# Side-chain swaps in an antibody Fv modelled against ketopantoate hydroxymethyltransferase

The target was a *Paenibacillus* sequence annotated as ketopantoate hydroxymethyltransferase, possibly a single domain of the protein.

Target sequence: MISSILLQEMAQHVNRRIAKVVLNHSVEITDFQIKDVSEQEVLMEYIIPAGAAETVTLIELQDEAGTVLTSNPVFIPLTTDTLIKHSIAIKEVA

Starting Fv: VH: QVQLVQSGAEVKKPGSSVKVSCKASGGTFSGDVISWVRQAPGQGLEWMGGIIPIFDAANYAQKFQGRVTITADESTSTAYMELSSLRSEDTAVYYCARADEGLSYSYFDVWGQGTTVTVSS VL: QSVLTQPPSVSEAPRQRVTISCSGSSSNIGRIDVNWYQQLPGKAPKLLIYYNDQRASGVSDRFSGSKSGTSASLAISGLQSEDEADYYCAAWDISSIAEVFGGGTQLTVL

This is the structural model for those sequences.
Amino acid sequence: MISSILLQEMAQHVNRRIAKVVLNHSVEITDFQIKDVSEQEVLMEYIIPAGAAETVTLIELQDEAGTVLTSNPVFIPLTTDTLIKHSIAIKEVA
Amino acid sequence: QVQLVQSGAEVKKPGSSVKVSCKASGGTFSGDVISWVRQAPGQGLEWMGGIIPIFDAANYAQKFQGRVTITADESTSTAYMELSSLRSEDTAVYYCARADEGLSYSYFDVWGQGTTVTVSS
Amino acid sequence: QSVLTQPPSVSEAPRQRVTISCSGSSSNIGRIDVNWYQQLPGKAPKLLIYYNDQRASGVSDRFSGSKSGTSASLAISGLQSEDEADYYCAAWDISSIAEVFGGGTQLTVL
Repeated sequence: MISSILLQEMAQHVNRRIAKVVLNHSVEITDFQIKDVSEQEVLMEYIIPAGAAETVTLIELQDEAGTVLTSNPVFIPLTTDTLIKHSIAIKEVA
Repeated sequence: QVQLVQSGAEVKKPGSSVKVSCKASGGTFSGDVISWVRQAPGQGLEWMGGIIPIFDAANYAQKFQGRVTITADESTSTAYMELSSLRSEDTAVYYCARADEGLSYSYFDVWGQGTTVTVSS
Repeated sequence: QSVLTQPPSVSEAPRQRVTISCSGSSSNIGRIDVNWYQQLPGKAPKLLIYYNDQRASGVSDRFSGSKSGTSASLAISGLQSEDEADYYCAAWDISSIAEVFGGGTQLTVL
């Protein structure tokens, strides 16, 4: 079994690599309210401003160079500023 | 453990509507995505749409836009799909399916048992 | 007519290996993870593989998934009679803002 220490180190690496949120392939968010590691999870919070799009249909996490690290299909109408709580858990798969 | 329990079979006439329920037990309902998928006899799976209950945000496949309404009731942890202007081609088994908490359309890890809707004249 | 293309049927002898293909496009499999569902006769679909290659809880390691470019593949080794089912690939399609399924593959173990 992979130790919890190593899984936490993997989460820290993932956290360091994530640089931005990209919405609908176009709108970038680089300001995170929270971007941290707790145990084996990367915990992120960020605000999508009202008016960034009519509806968010895709949320990508990217590195600084624009490499897509995660892709999350969504359907979020932006009638108000919207706080997103986004987590990534690092797990051993048997 | 999360379960999805659907309402019983329906026999309907052409031109009428049907409303199928999907009650979730276990897990967190509000941040899940509840999708509706149908399967006509001898045919494949067809996604109709889904809803994220916390945003009250329904998304519909283009084919069903204007005929389908998907809603959710957080207080009872129940999603609903209503299909109007029924035709014989709408005869199918209707499934609800859940993507786990994360506000994201992803894989469907839990499926309801299915609701058979028969449209006959 | 399905957005994702699967062979309608495959067959293979017991204890052998079979592969089921799934072909899509850059708006789905090329950008979004592929999932696989098993549907036993008369039953609801059941999650088999998610995120291209991750087995769902309780799924035998005889099942494996892979993805390359705009195509995905499900492999089943050590075929058993209880593997006879319909298998569906699925992915989100970014341009239609919808989940899309393959047409399904009927597996027969001869």

The site centred on the strand and loop segment from S71 to P77. Around it lay strand residues L58, E60, T82 and I84 and loop residues H25, T57, V68 and V93. All structures and outcomes described here were predicted by a model, and none was measured.

Antibody residues carry the prefix H: (heavy) or L: (light), while unprefixed residues belong to the target. Numbering is sequential along each chain and follows no antibody scheme. Each step was built on and compared with the baseline, the best design up to that point.

## Step 1. L:W92L

L:W92 in CDR-L3 rested against P73 and was swapped for leucine. Predicted affinity fell sharply, and the variant could not be placed reliably on the target. Aromatic faces stack well with proline rings, an interaction that leucine probably could not reproduce.

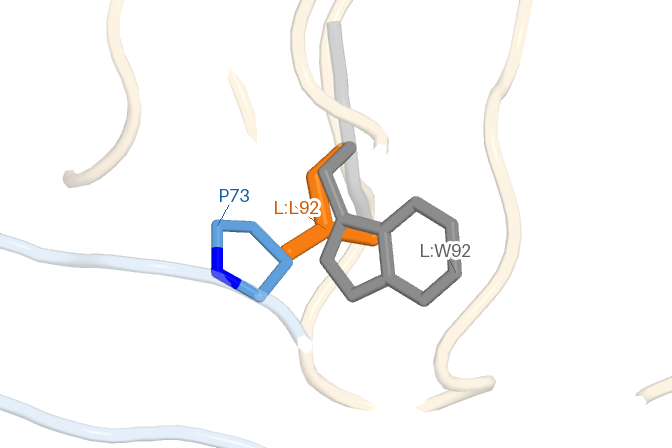
L:W92L beside P73, overlaid on the baseline pose, with the old side chain in gray, the new one in orange and target residues in blue. The close-ups each come from a single predicted structure, whose polar contacts are dashed; some don't hold up in repeat predictions, and the text doesn't count them.

## Step 2. H:I52L/H:N59D

In CDR-H2, H:I52 grazed F75 and H:N59 lay against it. The double swap was a much poorer predicted binder, with no dependable pose. A carboxylate next to the phenyl ring may have been costly to desolvate, although the leucine could also have contributed.

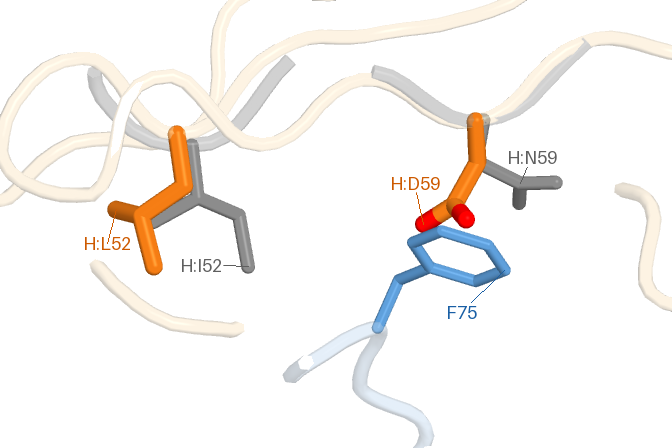
H:I52L/H:N59D near F75, overlaid on the baseline pose.

## Step 3. H:N59V/L:R31N

H:N59 contacted F75, while L:R31 in CDR-L1 lay against H25, hydrogen-bonded to it and formed a salt bridge with E60. Predicted binding was weaker, and the binding mode became uncertain. Asparagine was plausibly too short to span H25 and E60, but its effect was not separated from that of the valine.

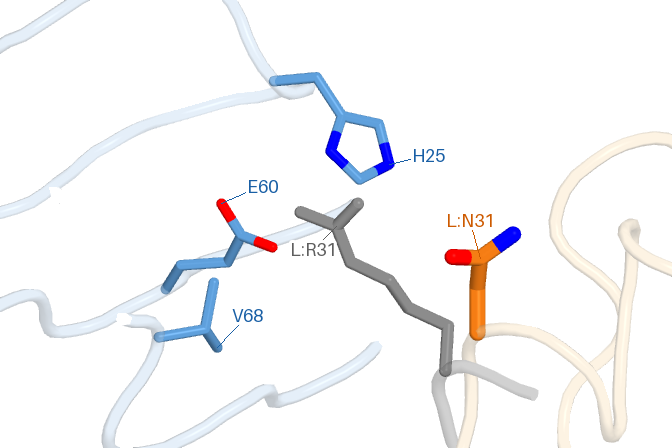
L:R31N with H25, E60 and V68.

## Step 4. H:Y105D/L:I97R

H:Y105 in CDR-H3 covered P73 and V74 and shared a backbone-to-backbone hydrogen bond with P73. L:I97 in CDR-L3 touched T57 and F75. Predicted affinity dropped steeply, and no reliable complex emerged. Both swaps put a charge on a largely nonpolar surface, so either could have been responsible.

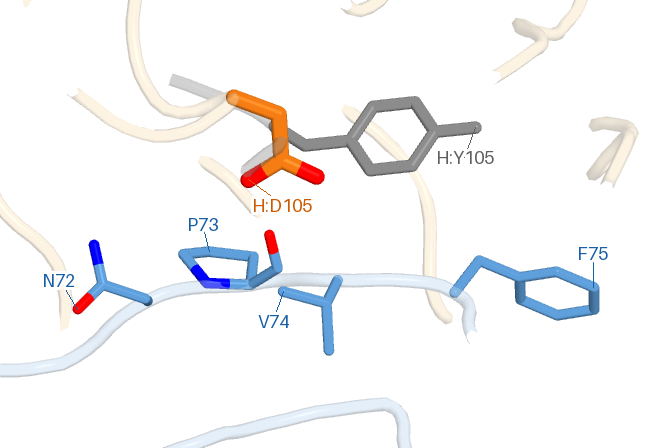
H:Y105D with N72, P73, V74 and F75, overlaid on the baseline pose.

## Step 5. L:Q54V/L:W92I

L:Q54 in CDR-L2 only brushed V93, whereas L:W92 sat against P73. The variant was a poorer predicted binder, and its placement was unresolved. Together with step 1, this suggested that an aliphatic side chain could not stand in for the indole, though the valine's share was unknown.

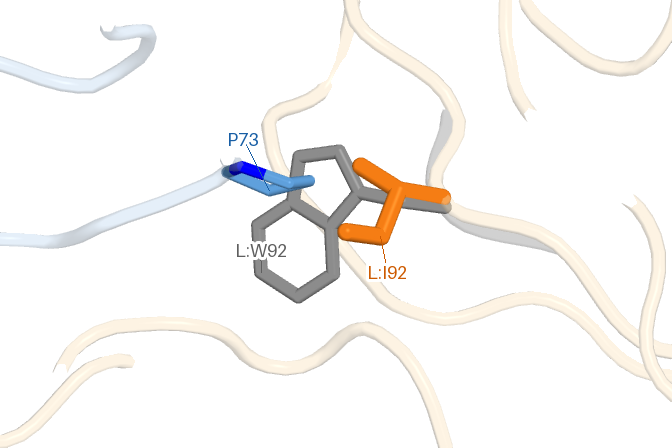
L:W92I beside P73, overlaid on the baseline pose.

## Step 6. H:F55G/H:S104K

H:F55 in CDR-H2 lay across I76 and T82. H:S104 in CDR-H3 touched N72 and hydrogen-bonded to the P73 backbone. Predicted binding weakened, leaving no trustworthy pose. Glycine removed a hydrophobic ring and lysine brought a long, charged chain close to the target backbone, and either might have been unfavorable.

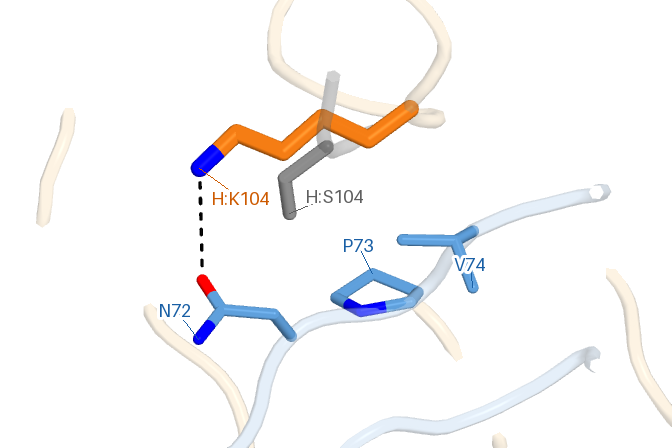
H:S104K with N72, P73 and V74.

## Step 7. H:S104Y/L:I97L

These swaps replaced the serine that met N72 and P73 and the isoleucine that met T57 and F75. Predicted affinity was essentially unchanged, and the starting design remained the baseline.

H:Y104 contacted N72 and V74 without the hydrogen bond to P73, and L:L97 kept both of the isoleucine's partners. Elsewhere, H:Y105 no longer leaned on P73, and L:R31 lost its salt bridge and its packing with H25. The tyrosine's added surface may have offset these losses.

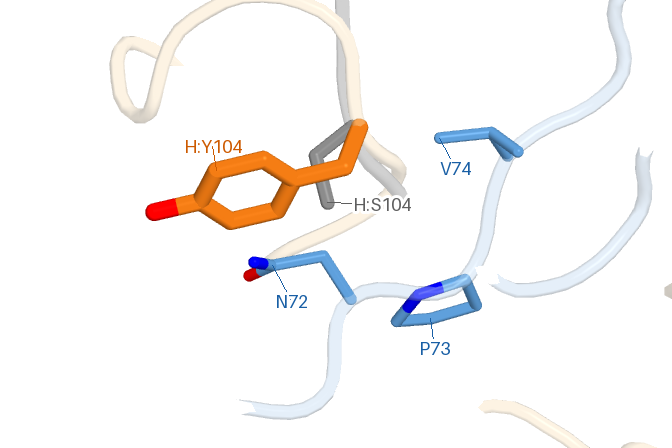
H:S104Y with N72, P73 and V74.

## Step 8. L:R31Y/L:I94L

L:R31 engaged H25 and E60, and L:I94 in CDR-L3 also lay against H25. Predicted affinity rose markedly, and the pair became the new baseline.

L:Y31 hydrogen-bonded to both H25 and E60, while L:L94 contacted L58 instead of H25. A tyrosine hydroxyl can both donate and accept hydrogen bonds from a rigid ring, and the leucine had found a hydrophobic partner. Either or both could explain the gain.

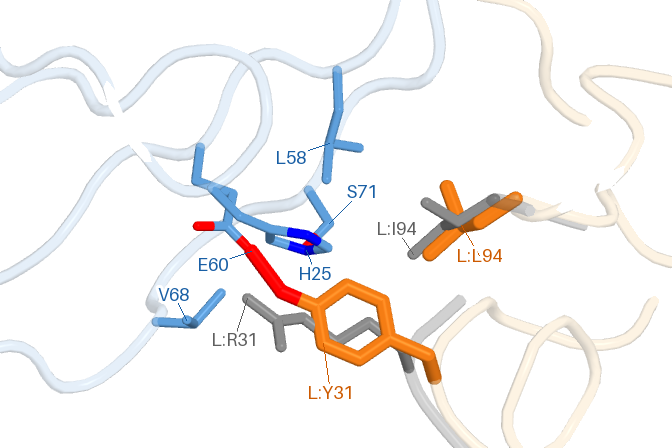
L:R31Y/L:I94L with H25, L58, E60, V68 and S71.

## Step 9. L:Y31L/L:L94Q

The same positions changed again, removing the tyrosine bonded to H25 and E60 and the leucine resting on L58. The result was a poorer predicted binder. L:L31 touched H25 without hydrogen bonding, and L:Q94 bonded to T57 in place of the L58 contact. That new bond apparently did not repay what was lost.

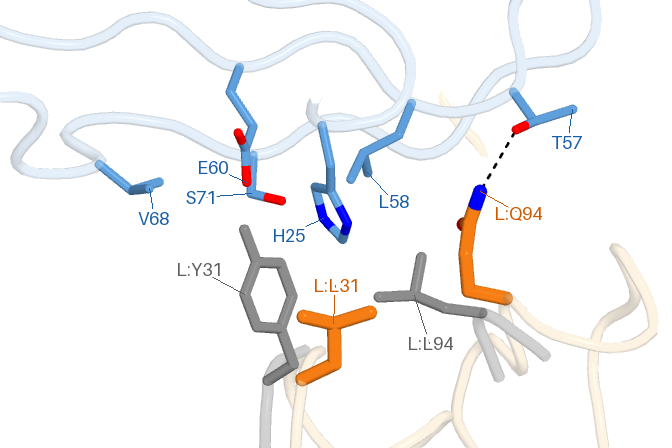
L:Y31L/L:L94Q with H25, T57, L58 and E60 among the surrounding residues.

## Step 10. H:G31N/L:I97V

H:G31 in CDR-H1 had no persistent contact with the target, and L:I97 touched T57 and F75. Predicted binding was stronger, so both swaps were carried forward.

H:N31 likewise made no lasting contact, L:V97 retained T57 and F75, and H:S104 gained a hydrogen bond to N72. The smaller valine may have let the loops settle differently, but the contacts did not reveal which swap mattered.

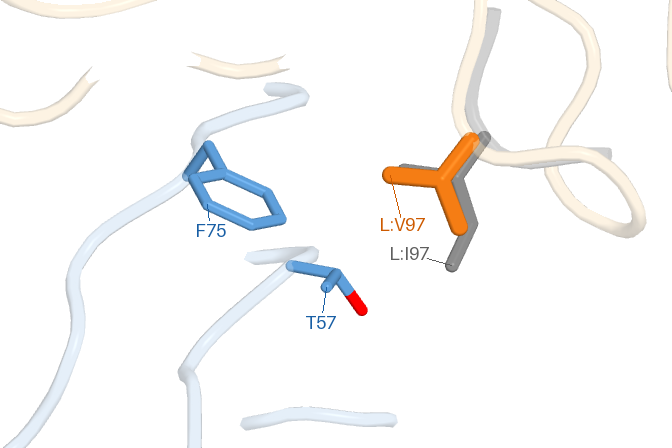
L:I97V with T57 and F75.

## Step 11. L:I32L

L:I32 in CDR-L1, which made only glancing contact with P73, was swapped for its isomer. The variant was a better predicted binder and became the baseline.

L:L32 now sat against P73, although H:S104 lost its hydrogen bond to N72 and L:Y31 packed less with H25. As the only swap, leucine accounted for the gain, probably because branching farther from the backbone brought a methyl group up to the proline ring.

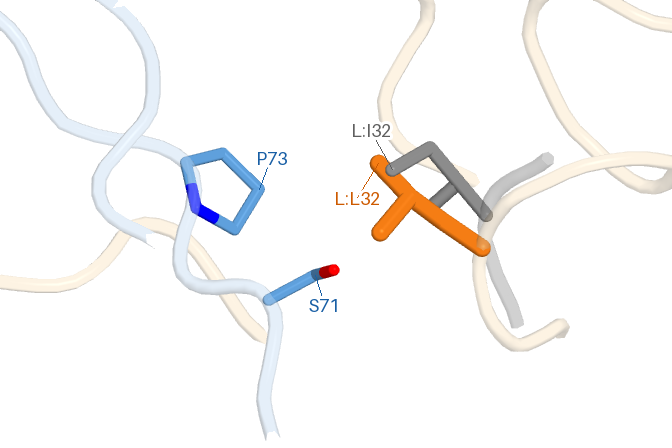
L:I32L with S71 and P73.

## Step 12. H:A58N/H:S104D

H:A58 in CDR-H2 skimmed F75, and H:S104 touched N72 while bonding to the P73 backbone. Predicted binding was far weaker.

H:N58 stayed marginal to F75. H:D104 touched N72 and P73 and bonded to N72, but the bond to the P73 backbone disappeared; L:Y31 regained packing with H25. Since tyrosine had also given up the P73 bond in step 7 without a net cost, partial burial of a negative charge was a likelier cause. An effect of H:N58 could not be excluded.

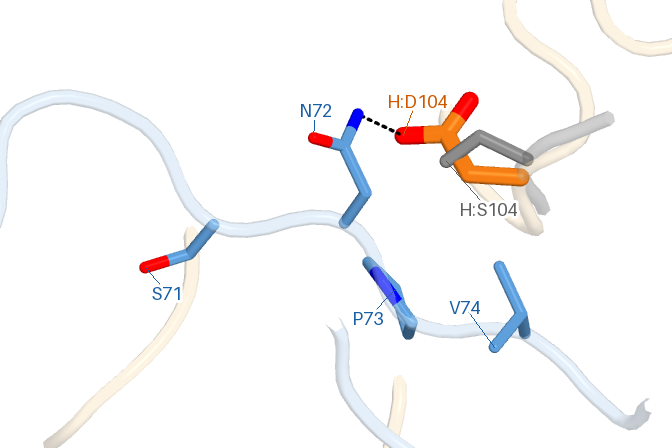
H:S104D with S71, N72, P73 and V74.

## Step 13. L:Y31V/L:V97G

L:Y31 bridged H25 and E60, and L:V97 met T57 and F75. Predicted affinity fell a long way, and the model found no convincing arrangement. Valine could offer no side-chain hydrogen bonds and glycine no side chain, so two attachment points were probably weakened at once.

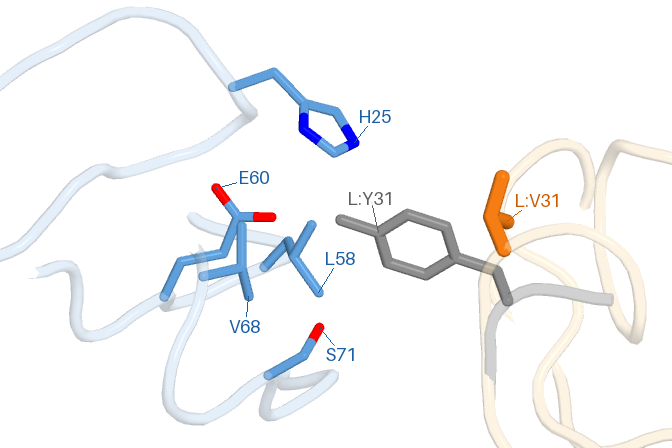
L:Y31V with H25, L58, E60, V68 and S71.

## Step 14. H:A58S/L:L94Y

H:A58 lay at the fringe of F75, and L:L94 rested on L58. This pair gave a poorer predicted binder. H:S58 remained peripheral, while L:Y94 lacked the L58 contact and only grazed H25. L:Y31 exchanged its hydrogen bond to H25 for one to S71, suggesting that the bulky new ring had disturbed it.

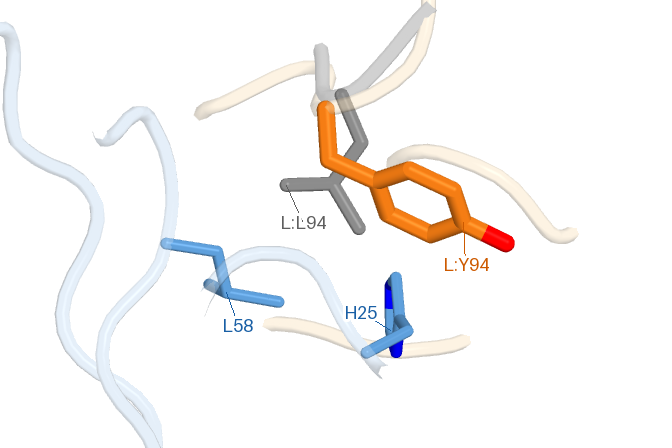
L:L94Y with H25 and L58.

## Step 15. H:D109G/L:Y31R

H:D109 in CDR-H3 had no sustained target contact, and L:Y31, bonded to H25 and E60, reverted to arginine. Predicted affinity declined.

L:R31 restored the salt bridge with E60 and bonded to H25, H:G109 made no stable contact, and H:L103 newly reached I84. The decline agreed with step 8 in suggesting a preference for tyrosine over arginine, although glycine might also have loosened CDR-H3.

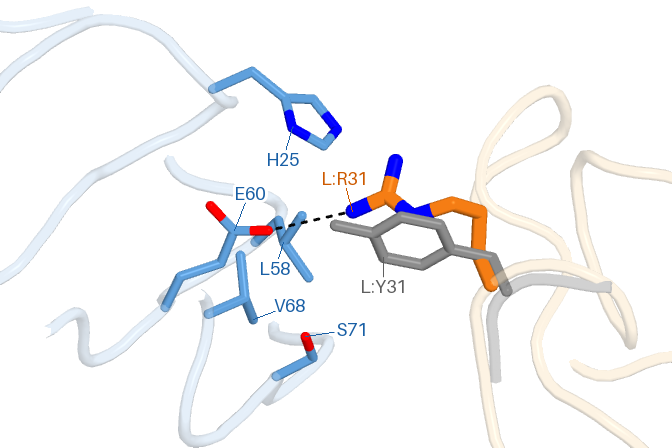
L:Y31R with H25, L58, E60, V68 and S71.

## Step 16. H:A57I

H:A57 in CDR-H2 sat against P77 and was enlarged to isoleucine. Predicted binding was much weaker. H:I57 touched both F75 and P77, and L:Y31 picked up packing with H25, but H:F55 lost T82. The extra bulk probably shifted the neighbouring phenylalanine, at a cost that outweighed the added contacts.

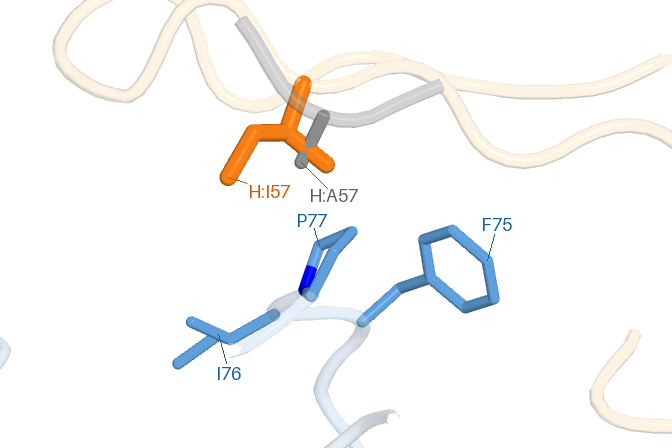
H:A57I with F75, I76 and P77.

## The final design and what the target favors

The best design came from step 11 and carried H:G31N/L:R31Y/L:I32L/L:I94L/L:I97V. It was a far better predicted binder than the starting Fv, with a confidently modelled interface.

Final Fv: VH: QVQLVQSGAEVKKPGSSVKVSCKASGGTFSNDVISWVRQAPGQGLEWMGGIIPIFDAANYAQKFQGRVTITADESTSTAYMELSSLRSEDTAVYYCARADEGLSYSYFDVWGQGTTVTVSS VL: QSVLTQPPSVSEAPRQRVTISCSGSSSNIGYLDVNWYQQLPGKAPKLLIYYNDQRASGVSDRFSGSKSGTSASLAISGLQSEDEADYYCAAWDLSSVAEVFGGGTQLTVL

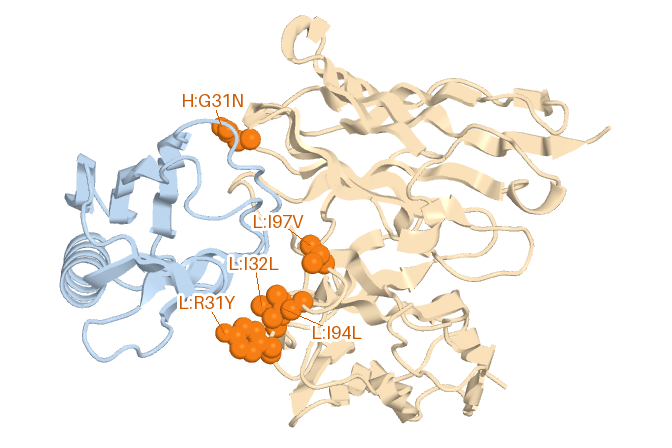
The final complex, with the target in pale blue, the Fv in pale orange and side chains that differ from the start as orange spheres.

The predictions favored close nonpolar cover for P73 through P77. Around P73, this meant tryptophan at L:92 and leucine at L:32, both supported by single swaps, together with H:Y105 and its backbone hydrogen bond. Farther along, a third single swap favored keeping the small alanine at H:57, next to H:F55 on I76 and T82.

The other preferences rested on paired swaps and were less certain. They were tyrosine at L:31 to bridge H25 and E60, leucine at L:94 against L58, and an aliphatic residue such as valine at L:97 against T57 and F75. Neutral side chains were favored at H:59 and H:104, where asparagine and serine were retained.

The predictions argued against new charges along N72 to F75, aliphatic replacements for L:W92 or L:Y31, glycine in place of a hydrophobic contact, and added bulk at H:57 or L:94. An extra contact or salt bridge did not by itself ensure stronger predicted binding.